Engineer: The target is arsenate reductase: MKPVIFHNAKCQKSRNGLQYIKDKKIEPEVIEYLKDKPFTVQSLKEIVKKLGVKPFEIVRTQEADYKKIYKGKIFSDDQWINILIENPRLIRRPIIVVGDKAIFGDILEHIDTLL

The starting antibody Fv, numbered sequentially along each chain, is: VH: QVQLPESGPRLVKPSETLSLTCSVSGESITSSNRLWTWIRQHPGKGLEWIGNILSNGGASYSPSLKTRLTISIDTSKNQFYLRLNSATAADTAVYYCARDGRLRPDEGDPFSVIDVWGQGTTVTVSS VL: DIVMTQSPLSLPVTPGEPASISCRSSQSLVNDEGYNRLDWYLQKPGQSPQLLIYLASYRASGVPDRFSGSGSGTYFTLKISRVEAEDVGVYYCMQEDDLPLTFGQGTKVEIK

Predicted structure:
């Protein structure tokens, strides 16, 4: 199946993940999620399920808005999904999806498990 | 125009609870991308951030006050509240509510900033 | 907590002359996107604070062009190119990078 990469071109880790896939002569579908705004509550829940994690584990806790707004507050999984949809900059990138599986593409060797 | 009048007792006795209300007018307290904020100013001194609350009830507190502090919100009344237990003379201050929000949410402004302040209410803690 | 230090604490000014206030943070306020999370407020006598400058250098709506902010990392400056009588009050810097939000001590600007 064709990989889908949720990509941020301004992020070095995201660029590295995309290039790694391309270096294997695979052309992924690239979704620039900050521009395209592709996520719904249902679609983001599915991605989190494919990653095998809780929603909070996809949060970039180094982001200034996390530190100012969300750090130290308690939210349910559903509340985190809604926060991430409203604030997609908080989502770890890149996320790479193939069929029923997903991984974070910031550790390049992990991409091999998906291809 | 958004206004944030503060209300509550002006005199609080030591060891009692300081309780204040901020009434939000001109927008819904549930507007997205808002942190409803309390800040105080001691006599002849600077400003001190106390804490904030999101419309879903998520609150953050200044570490120096958090053992005595509760911030709460009632979205049906368009109000948020400050309760500071075990008041002392050091809690004498002007108390402000404030809005911390994105200035241009439709333009993708990436940051929030405290942009609207209430008029302030003076609370004196004295026997 | 991020400590914010303003200088000077008192600034007597002559109308028509420039004025400059500095603010230093105990740690860098630059976020991952390159923005400096530092805001400036003015509290005129008898009034609530009002936003002047956000993110170190952006003027808030309605703030006159004579106010400008600059700086990066740990050192920031607010400048008034030509002070007017209505500019008197106490100026505060505030960092918005991490909780708790913290203010400088304030700089009292007054006509000498």
């Amino acid at each position: 199946m064709k990989p889908v990469i949720f990509h941020n071109a301004k992020c070095q880790k995201s660029r590295n993940g995309l290039q790694y896939i391309k270096d294997k002569k695979i052309e992924p579908e690239v979704i620039e999620y900050l521009k395209d705004k592709p996520f719904t509550v249902q679609s983001l829940k599915e991605i989190v399920k494919k990653l095998g994690v809780k929603p909070f584990e996809i949060v970039r806790t180094q982001e200034a808005d996390y530190k100012k707004i969300y750090k130290g507050k308690i939210f349910s999984d559903d509340q985190w999904i809604n926060i991430l949809i409203e604030n997609p900059r908080l989502i770890r990138r890149p996320i790479i999806v193939v069929g029923d599986k997903a991984i974070f593409g910031d550790i390049l060797e992990h991409i091999d498990t998906l291809l | 125009q958004v206004q944030l009048p503060e209300s509550g007792p002006r005199l609080v006795k030591p060891s009692e609870t300081l309780s204040l209300t901020c009434s939000v007018s001109g927008e819904s307290i549930t507007s997205s991308n808002r942190l409803w904020t309390w800040i105080r100013q001691h006599p002849g001194k600077g400003l001190e951030w106390i804490g904030n609350i999101l419309s879903n009830g998520g609150a953050s507190y200044s570490p120096s006050l958090k053992t005595r502090l509760t911030i709460s919100i009632d979205t049906s009344k368009n109000q948020f509240y400050l309760r500071l237990n075990s008041a002392t003379a050091a809690d004498t201050a002007v108390y402000y509510c404030a809005r911390d929000g994105r200035l241009r949410p439709d333009e993708g402004d990436p940051f929030s900033v405290i942009d609207v302040w209430g008029q302030g209410t003076t609370v004196t803690v004295s026997s | 907590d991020i400590v914010m230090t303003q200088s000077p604490l008192s600034l007597p000014v002559t109308p028509g002359e420039p004025a400059s206030i500095s603010c230093r943070s105990s740690q860098s306020l630059v976020n991952d996107e390159g923005y400096n999370r530092l805001d400036w407020y003015l509290q005129k006598p008898g009034q609530s604070p009002q936003l002047l400058i956000y993110l170190a250098s952006y003027r808030a709506s309605g703030v006159p062009d004579r106010f400008s902010g600059s700086g990066s990392g740990t050192y920031f400056t607010l400048k008034i190119s030509r002070v007017e009588a209505e500019d008197v009050g106490v100026y505060y810097c505030m960092q918005e990078d991490d909780l708790p939000l913290t203010f400088g001590q304030g700089t009292k600007v007054e006509i000498k």

Analyst: Every structure and binding effect discussed here is computed rather than measured.

Engineer: What does VH G58->A in CDR-H2 do?

Analyst: Computed binding goes up. Glycine only grazes target K73, whereas alanine rests against target K73 and F75. VH S60 gains a hydrogen bond to the target K71 backbone, though VH L54 and N56 lose some packing. The added methyl probably fills a small gap. This variant becomes the parent sequence.

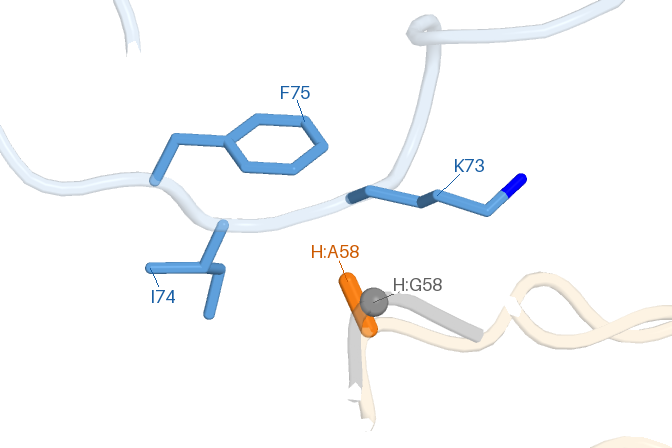
VH G58->A beside target K73, I74 and F75, with the old side chain gray, the new one orange and target residues blue. These views use one predicted model apiece and draw its polar contacts as dashes; a bond that most other predictions lack is treated as absent in the text.

Engineer: What about VH N56->T, VH F111->Y and VL D98->Y together?

Analyst: The variant underperforms the parent sequence in silico. Tyrosine cannot keep the salt bridge from VL D98 to target K71, which may contribute. However, the variant has no reliable modelled placement, so its contacts cannot explain the result.

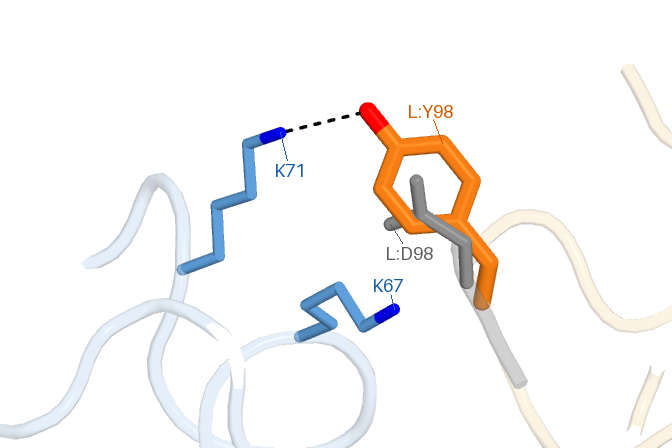
VL D98->Y with target K67 and K71.

Engineer: And VH F111->M, VL N31->L and VL D98->Q?

Analyst: These are expected to reduce affinity. VL L31 gains packing against target A64, and VH M111 stays peripheral. VL Q98 still touches target K67 but loses the salt bridge to K71, whose backbone also loses its bond to VH S60. Those polar losses may outweigh the new packing, though no mutation is isolated.

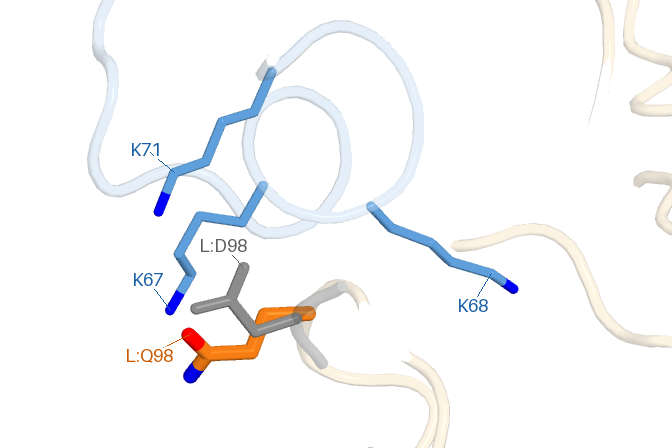
VL D98->Q with target K67, K68 and K71.

Engineer: How does VH A59->P fare?

Analyst: Computed binding goes down. Neither residue has much target contact, but neighboring VH S60 loses its hydrogen bond to the target K71 backbone and its packing against K73. Proline's rigid ring may distort this stretch of CDR-H2.

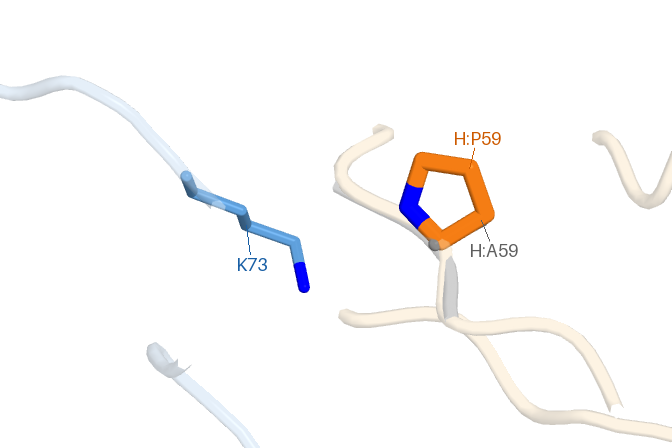
VH A59->P near target K73, with the old binder superimposed on the new pose.

Engineer: What happens with VH V113->I in CDR-H3?

Analyst: It underperforms in silico. Valine brushes target K68, while the larger isoleucine makes no lasting target contact. So small a contact change does not really explain the loss.

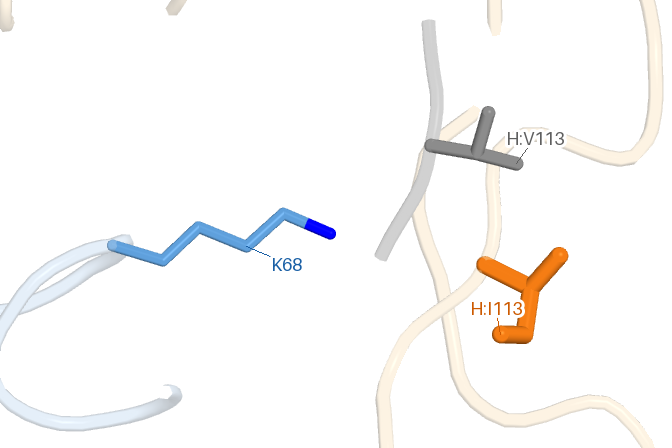
VH V113->I with target K68.

Engineer: And VL D97->E in CDR-L3?

Analyst: The mutation is expected to reduce affinity. Both acids form a salt bridge with target K67, so the contacts leave the cause open. Perhaps the longer, more flexible glutamate costs more to hold in place.

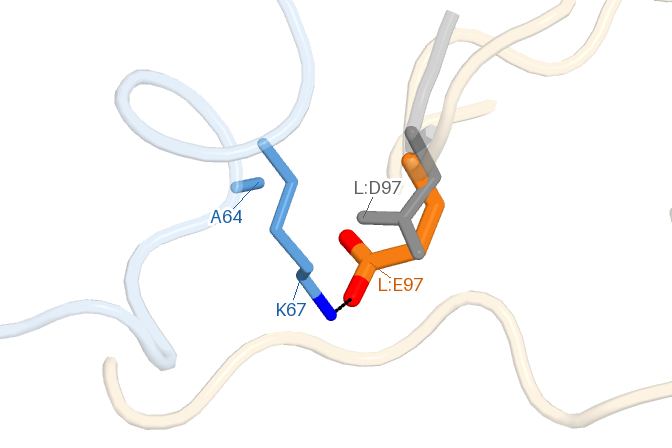
VL D97->E with target A64 and K67.

Engineer: What does VL L99->F do?

Analyst: Computed binding is about the same, so the parent sequence stays. Leucine lies against target K68, whereas phenylalanine's backbone hydrogen-bonds to that of target K67. The aromatic ring seems to offer no net advantage.

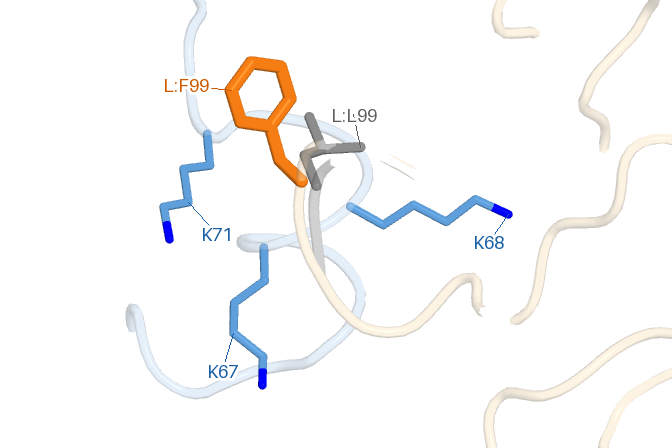
VL L99->F with target K67, K68 and K71.

Engineer: How about VH R104->K, VH E107->D and VL E96->D?

Analyst: This variant outperforms the parent sequence in silico by a wide margin, and all three mutations carry forward. Each keeps its charge on a shorter side chain. VL D96 retains the packing and salt bridge with target K68, VH position 104 still has no stable contact, and the VH D107 backbone gains a hydrogen bond to target K10.

Elsewhere, VH D109 gains a salt bridge to target K37 and VH N33 a hydrogen bond to target N87, while some CDR-H2 contacts disappear. The loops may settle more favorably, but no single mutation can take the credit.

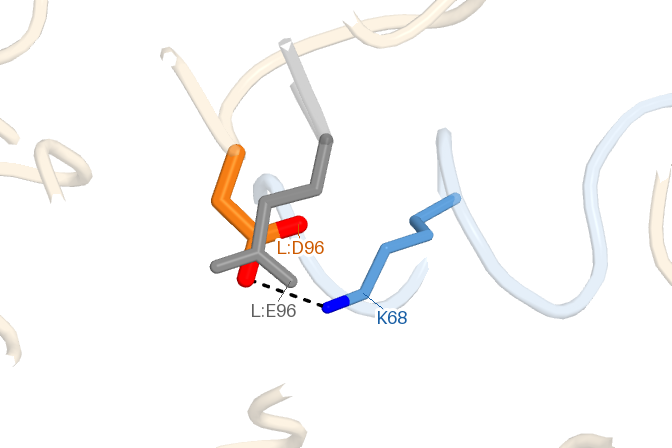
VL E96->D with target K68.

Engineer: What comes of VH P110->G in CDR-H3?

Analyst: It is expected to enhance affinity and joins the parent sequence. Proline's backbone hydrogen bond to target R89 disappears, and glycine only skims target D65 and R89. The loop changes partners: VH D106 gains a salt bridge to target K10, VH D107 moves from target K10 to K35, and VH D109 loses its bridge to target K37. Glycine's flexibility may let this acidic loop fit the basic surface better.

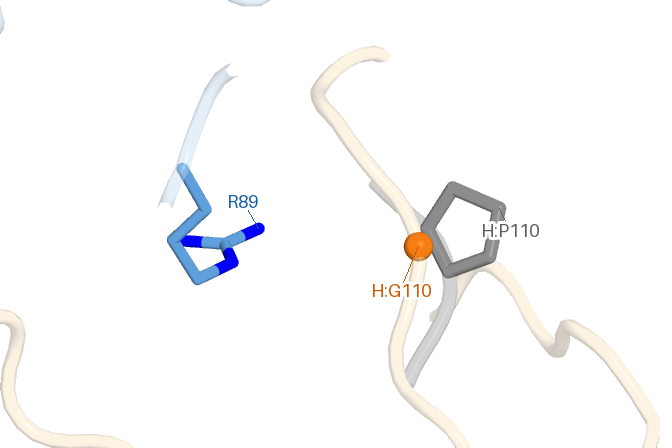
VH P110->G with target R89.

Engineer: And VL R37->I in CDR-L1?

Analyst: Predicted affinity hardly moves, and the mutation is not kept. Isoleucine preserves packing against target A64. It gives up arginine's salt bridge to target D65 but also removes a positive charge near target K68, so the effects may cancel.

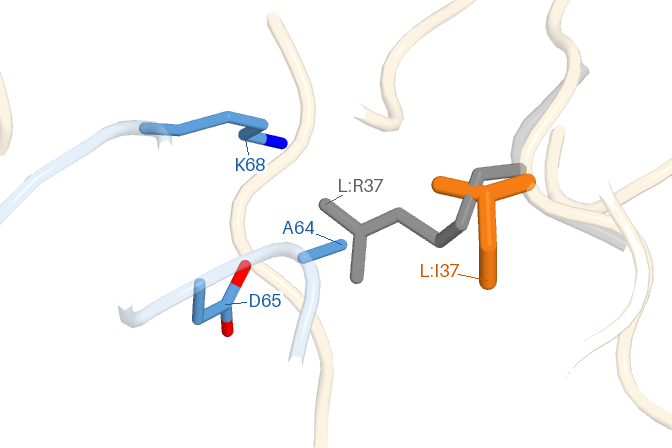
VL R37->I with target A64, D65 and K68.

Engineer: What about VH K104->R, VH G110->P and VL N31->S?

Analyst: Computed binding goes down. VH position 104 remains positive near target K37, VH position 110 remains marginal, and VL S31 loses a faint contact with target E63. These contacts explain little. Restoring proline may stiffen the loop, consistent with glycine's earlier gain, but the other mutations could contribute.

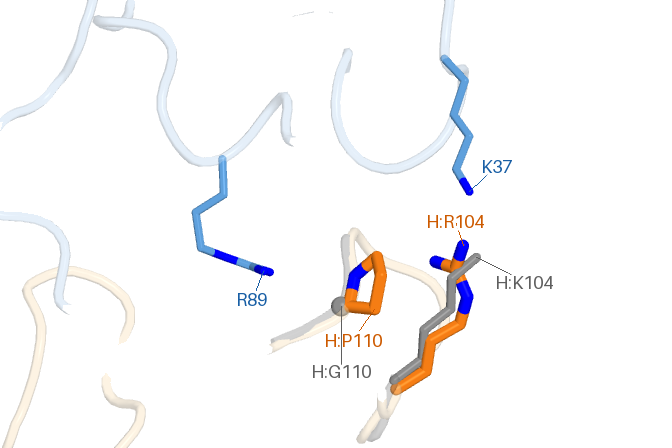
VH G110->P and VH K104->R with target K37 and R89.

Engineer: How do VH F111->L, VH S112->K and VL E33->S fare?

Analyst: They underperform severely in silico, and the pose shifts. VL E33 has salt bridges to target R89 and R93 and a hydrogen bond to target N8; serine manages only a hydrogen bond to R89. VH L111 loses the ring's packing against target R89. VH K112 loses serine's side-chain hydrogen bond to target K68 and adds positive charge to a lysine-rich site. Any of these could contribute.

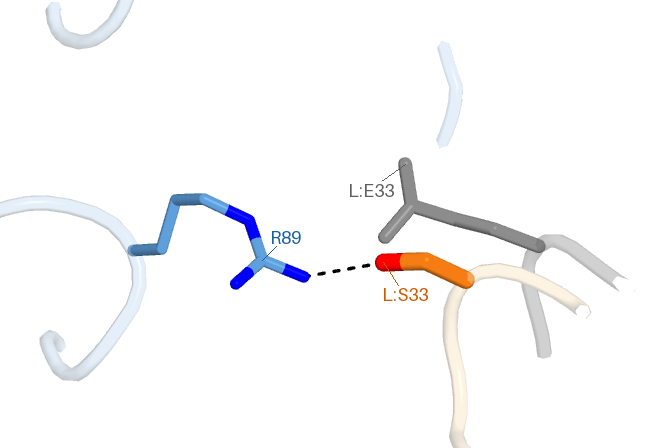
VL E33->S near target R89, with the old binder superimposed on the new pose.

Engineer: What about VH L35->F, VH A58->M and VL R37->Y?

Analyst: The variant roughly ties in silico, so the parent sequence stands. VH M58 adds packing against target F75, while VH F35 keeps target I69 but loses K68. VL Y37 trades the salt bridge with target D65 for a hydrogen bond to target E63. VH D100 also loses its bridge to target K68. Gains and losses appear to balance.

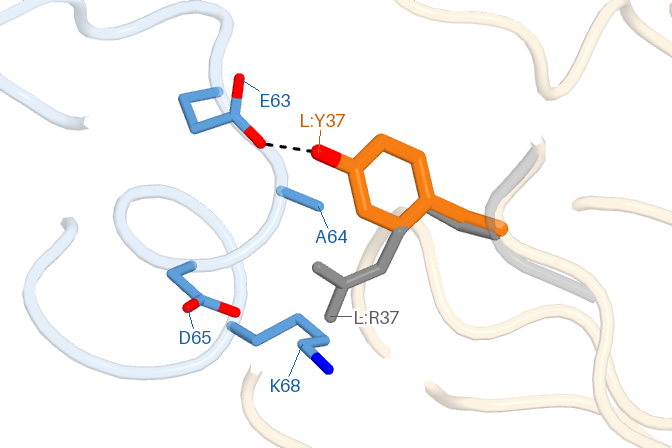
VL R37->Y with target E63, A64, D65 and K68.

Engineer: And VL R37->Y with VH N52->E and VL L99->S?

Analyst: Computed binding is again about level, and none is kept. The tyrosine makes the same trade. VH E52 loses asparagine's hydrogen bond to the target K68 backbone, and the small VL S99 loses leucine's packing on that lysine. A regained salt bridge from VH D109 to target K37 may help compensate.

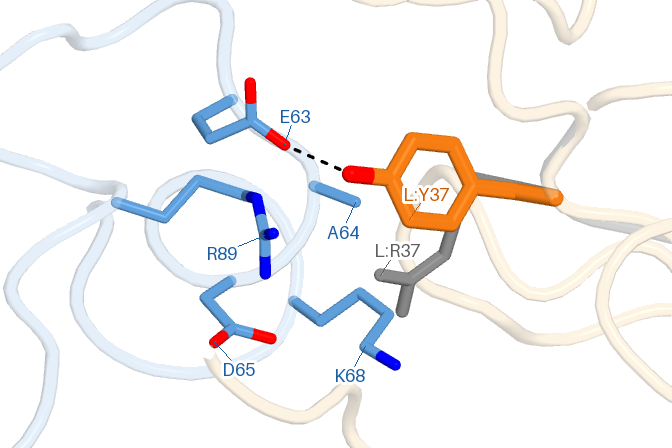
VL R37->Y with target E63, A64, D65, K68 and R89.

Engineer: What does VH D100->N do?

Analyst: Expected affinity is essentially unchanged, and aspartate stays. The neutral amide loses the salt bridge to target K68. That bridge appears dispensable, perhaps because VL D96 also pairs with this lysine.

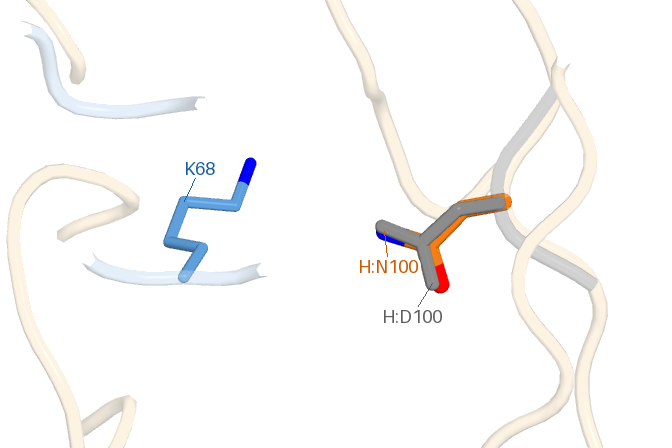
VH D100->N with target K68.

Engineer: And VH N56->R?

Analyst: It performs about like the parent sequence in silico and is not adopted. Arginine lies against target F75, which asparagine scarcely reaches, while VH L35 loses packing against target K68. Extra contact here brings no evident net benefit.

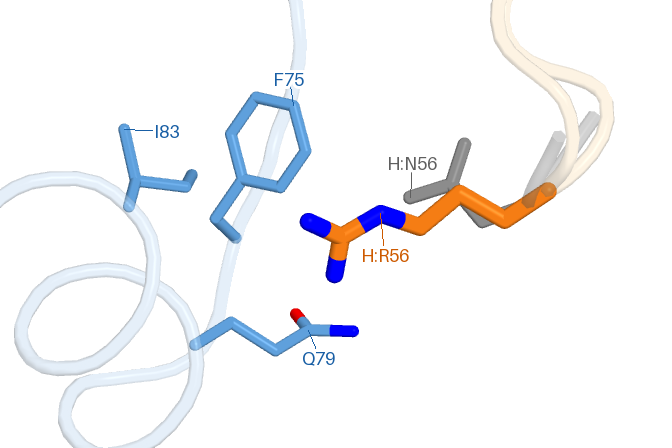
VH N56->R with target F75, Q79 and I83.

Engineer: Which design is best overall?

Analyst: The one carrying VH G58->A, R104->K, E107->D and P110->G, plus VL E96->D. It far outperforms the start in silico, with a confidently modelled interface. Its sequence is: VH: QVQLPESGPRLVKPSETLSLTCSVSGESITSSNRLWTWIRQHPGKGLEWIGNILSNGAASYSPSLKTRLTISIDTSKNQFYLRLNSATAADTAVYYCARDGRLKPDDGDGFSVIDVWGQGTTVTVSS VL: DIVMTQSPLSLPVTPGEPASISCRSSQSLVNDEGYNRLDWYLQKPGQSPQLLIYLASYRASGVPDRFSGSGSGTYFTLKISRVEAEDVGVYYCMQDDDLPLTFGQGTKVEIK

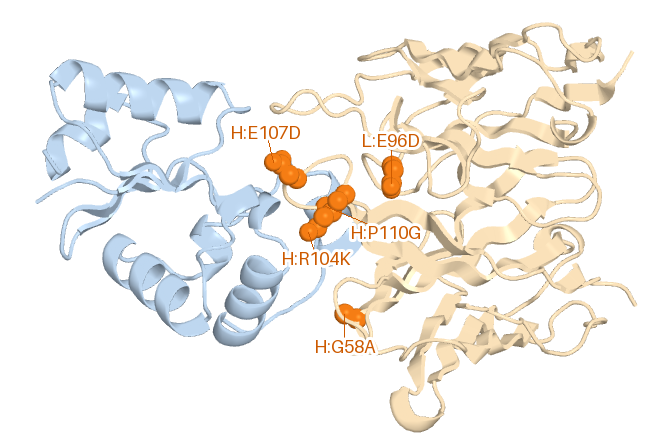
The final complex, with the target pale blue, the binder pale orange and side chains that differ from the start as orange spheres.

Engineer: What does this target want from a binder?

Analyst: The predictions favor acids facing its lysines and arginines. VL D32 and E33 cover target R60, R89 and R93, VH D106 and D107 meet target K10 and K35, and VL D96 and D97 pair with target K68 and K67. Aspartate is favored over glutamate at VL 97, and possibly at VL 96 and VH 107, which change only within a group.

They also favor alanine over glycine at VH 58 and flexible glycine over proline at VH 110. Nonpolar VH L35 and L54 cover target I69, aromatic VH F111 rests against target R89, and the VH S112 hydroxyl bonds to target K68.

They disfavor proline at VH 59 and isoleucine at VH 113, along with the combinations that remove the acid at VL 98 or, most strongly, replace VL E33, VH F111 and VH S112 together. Not every salt bridge is needed, since VL R37 and VH D100 can each lose theirs with little computed effect. Extra bulk at VH 56 or VL 99 brings no predicted gain.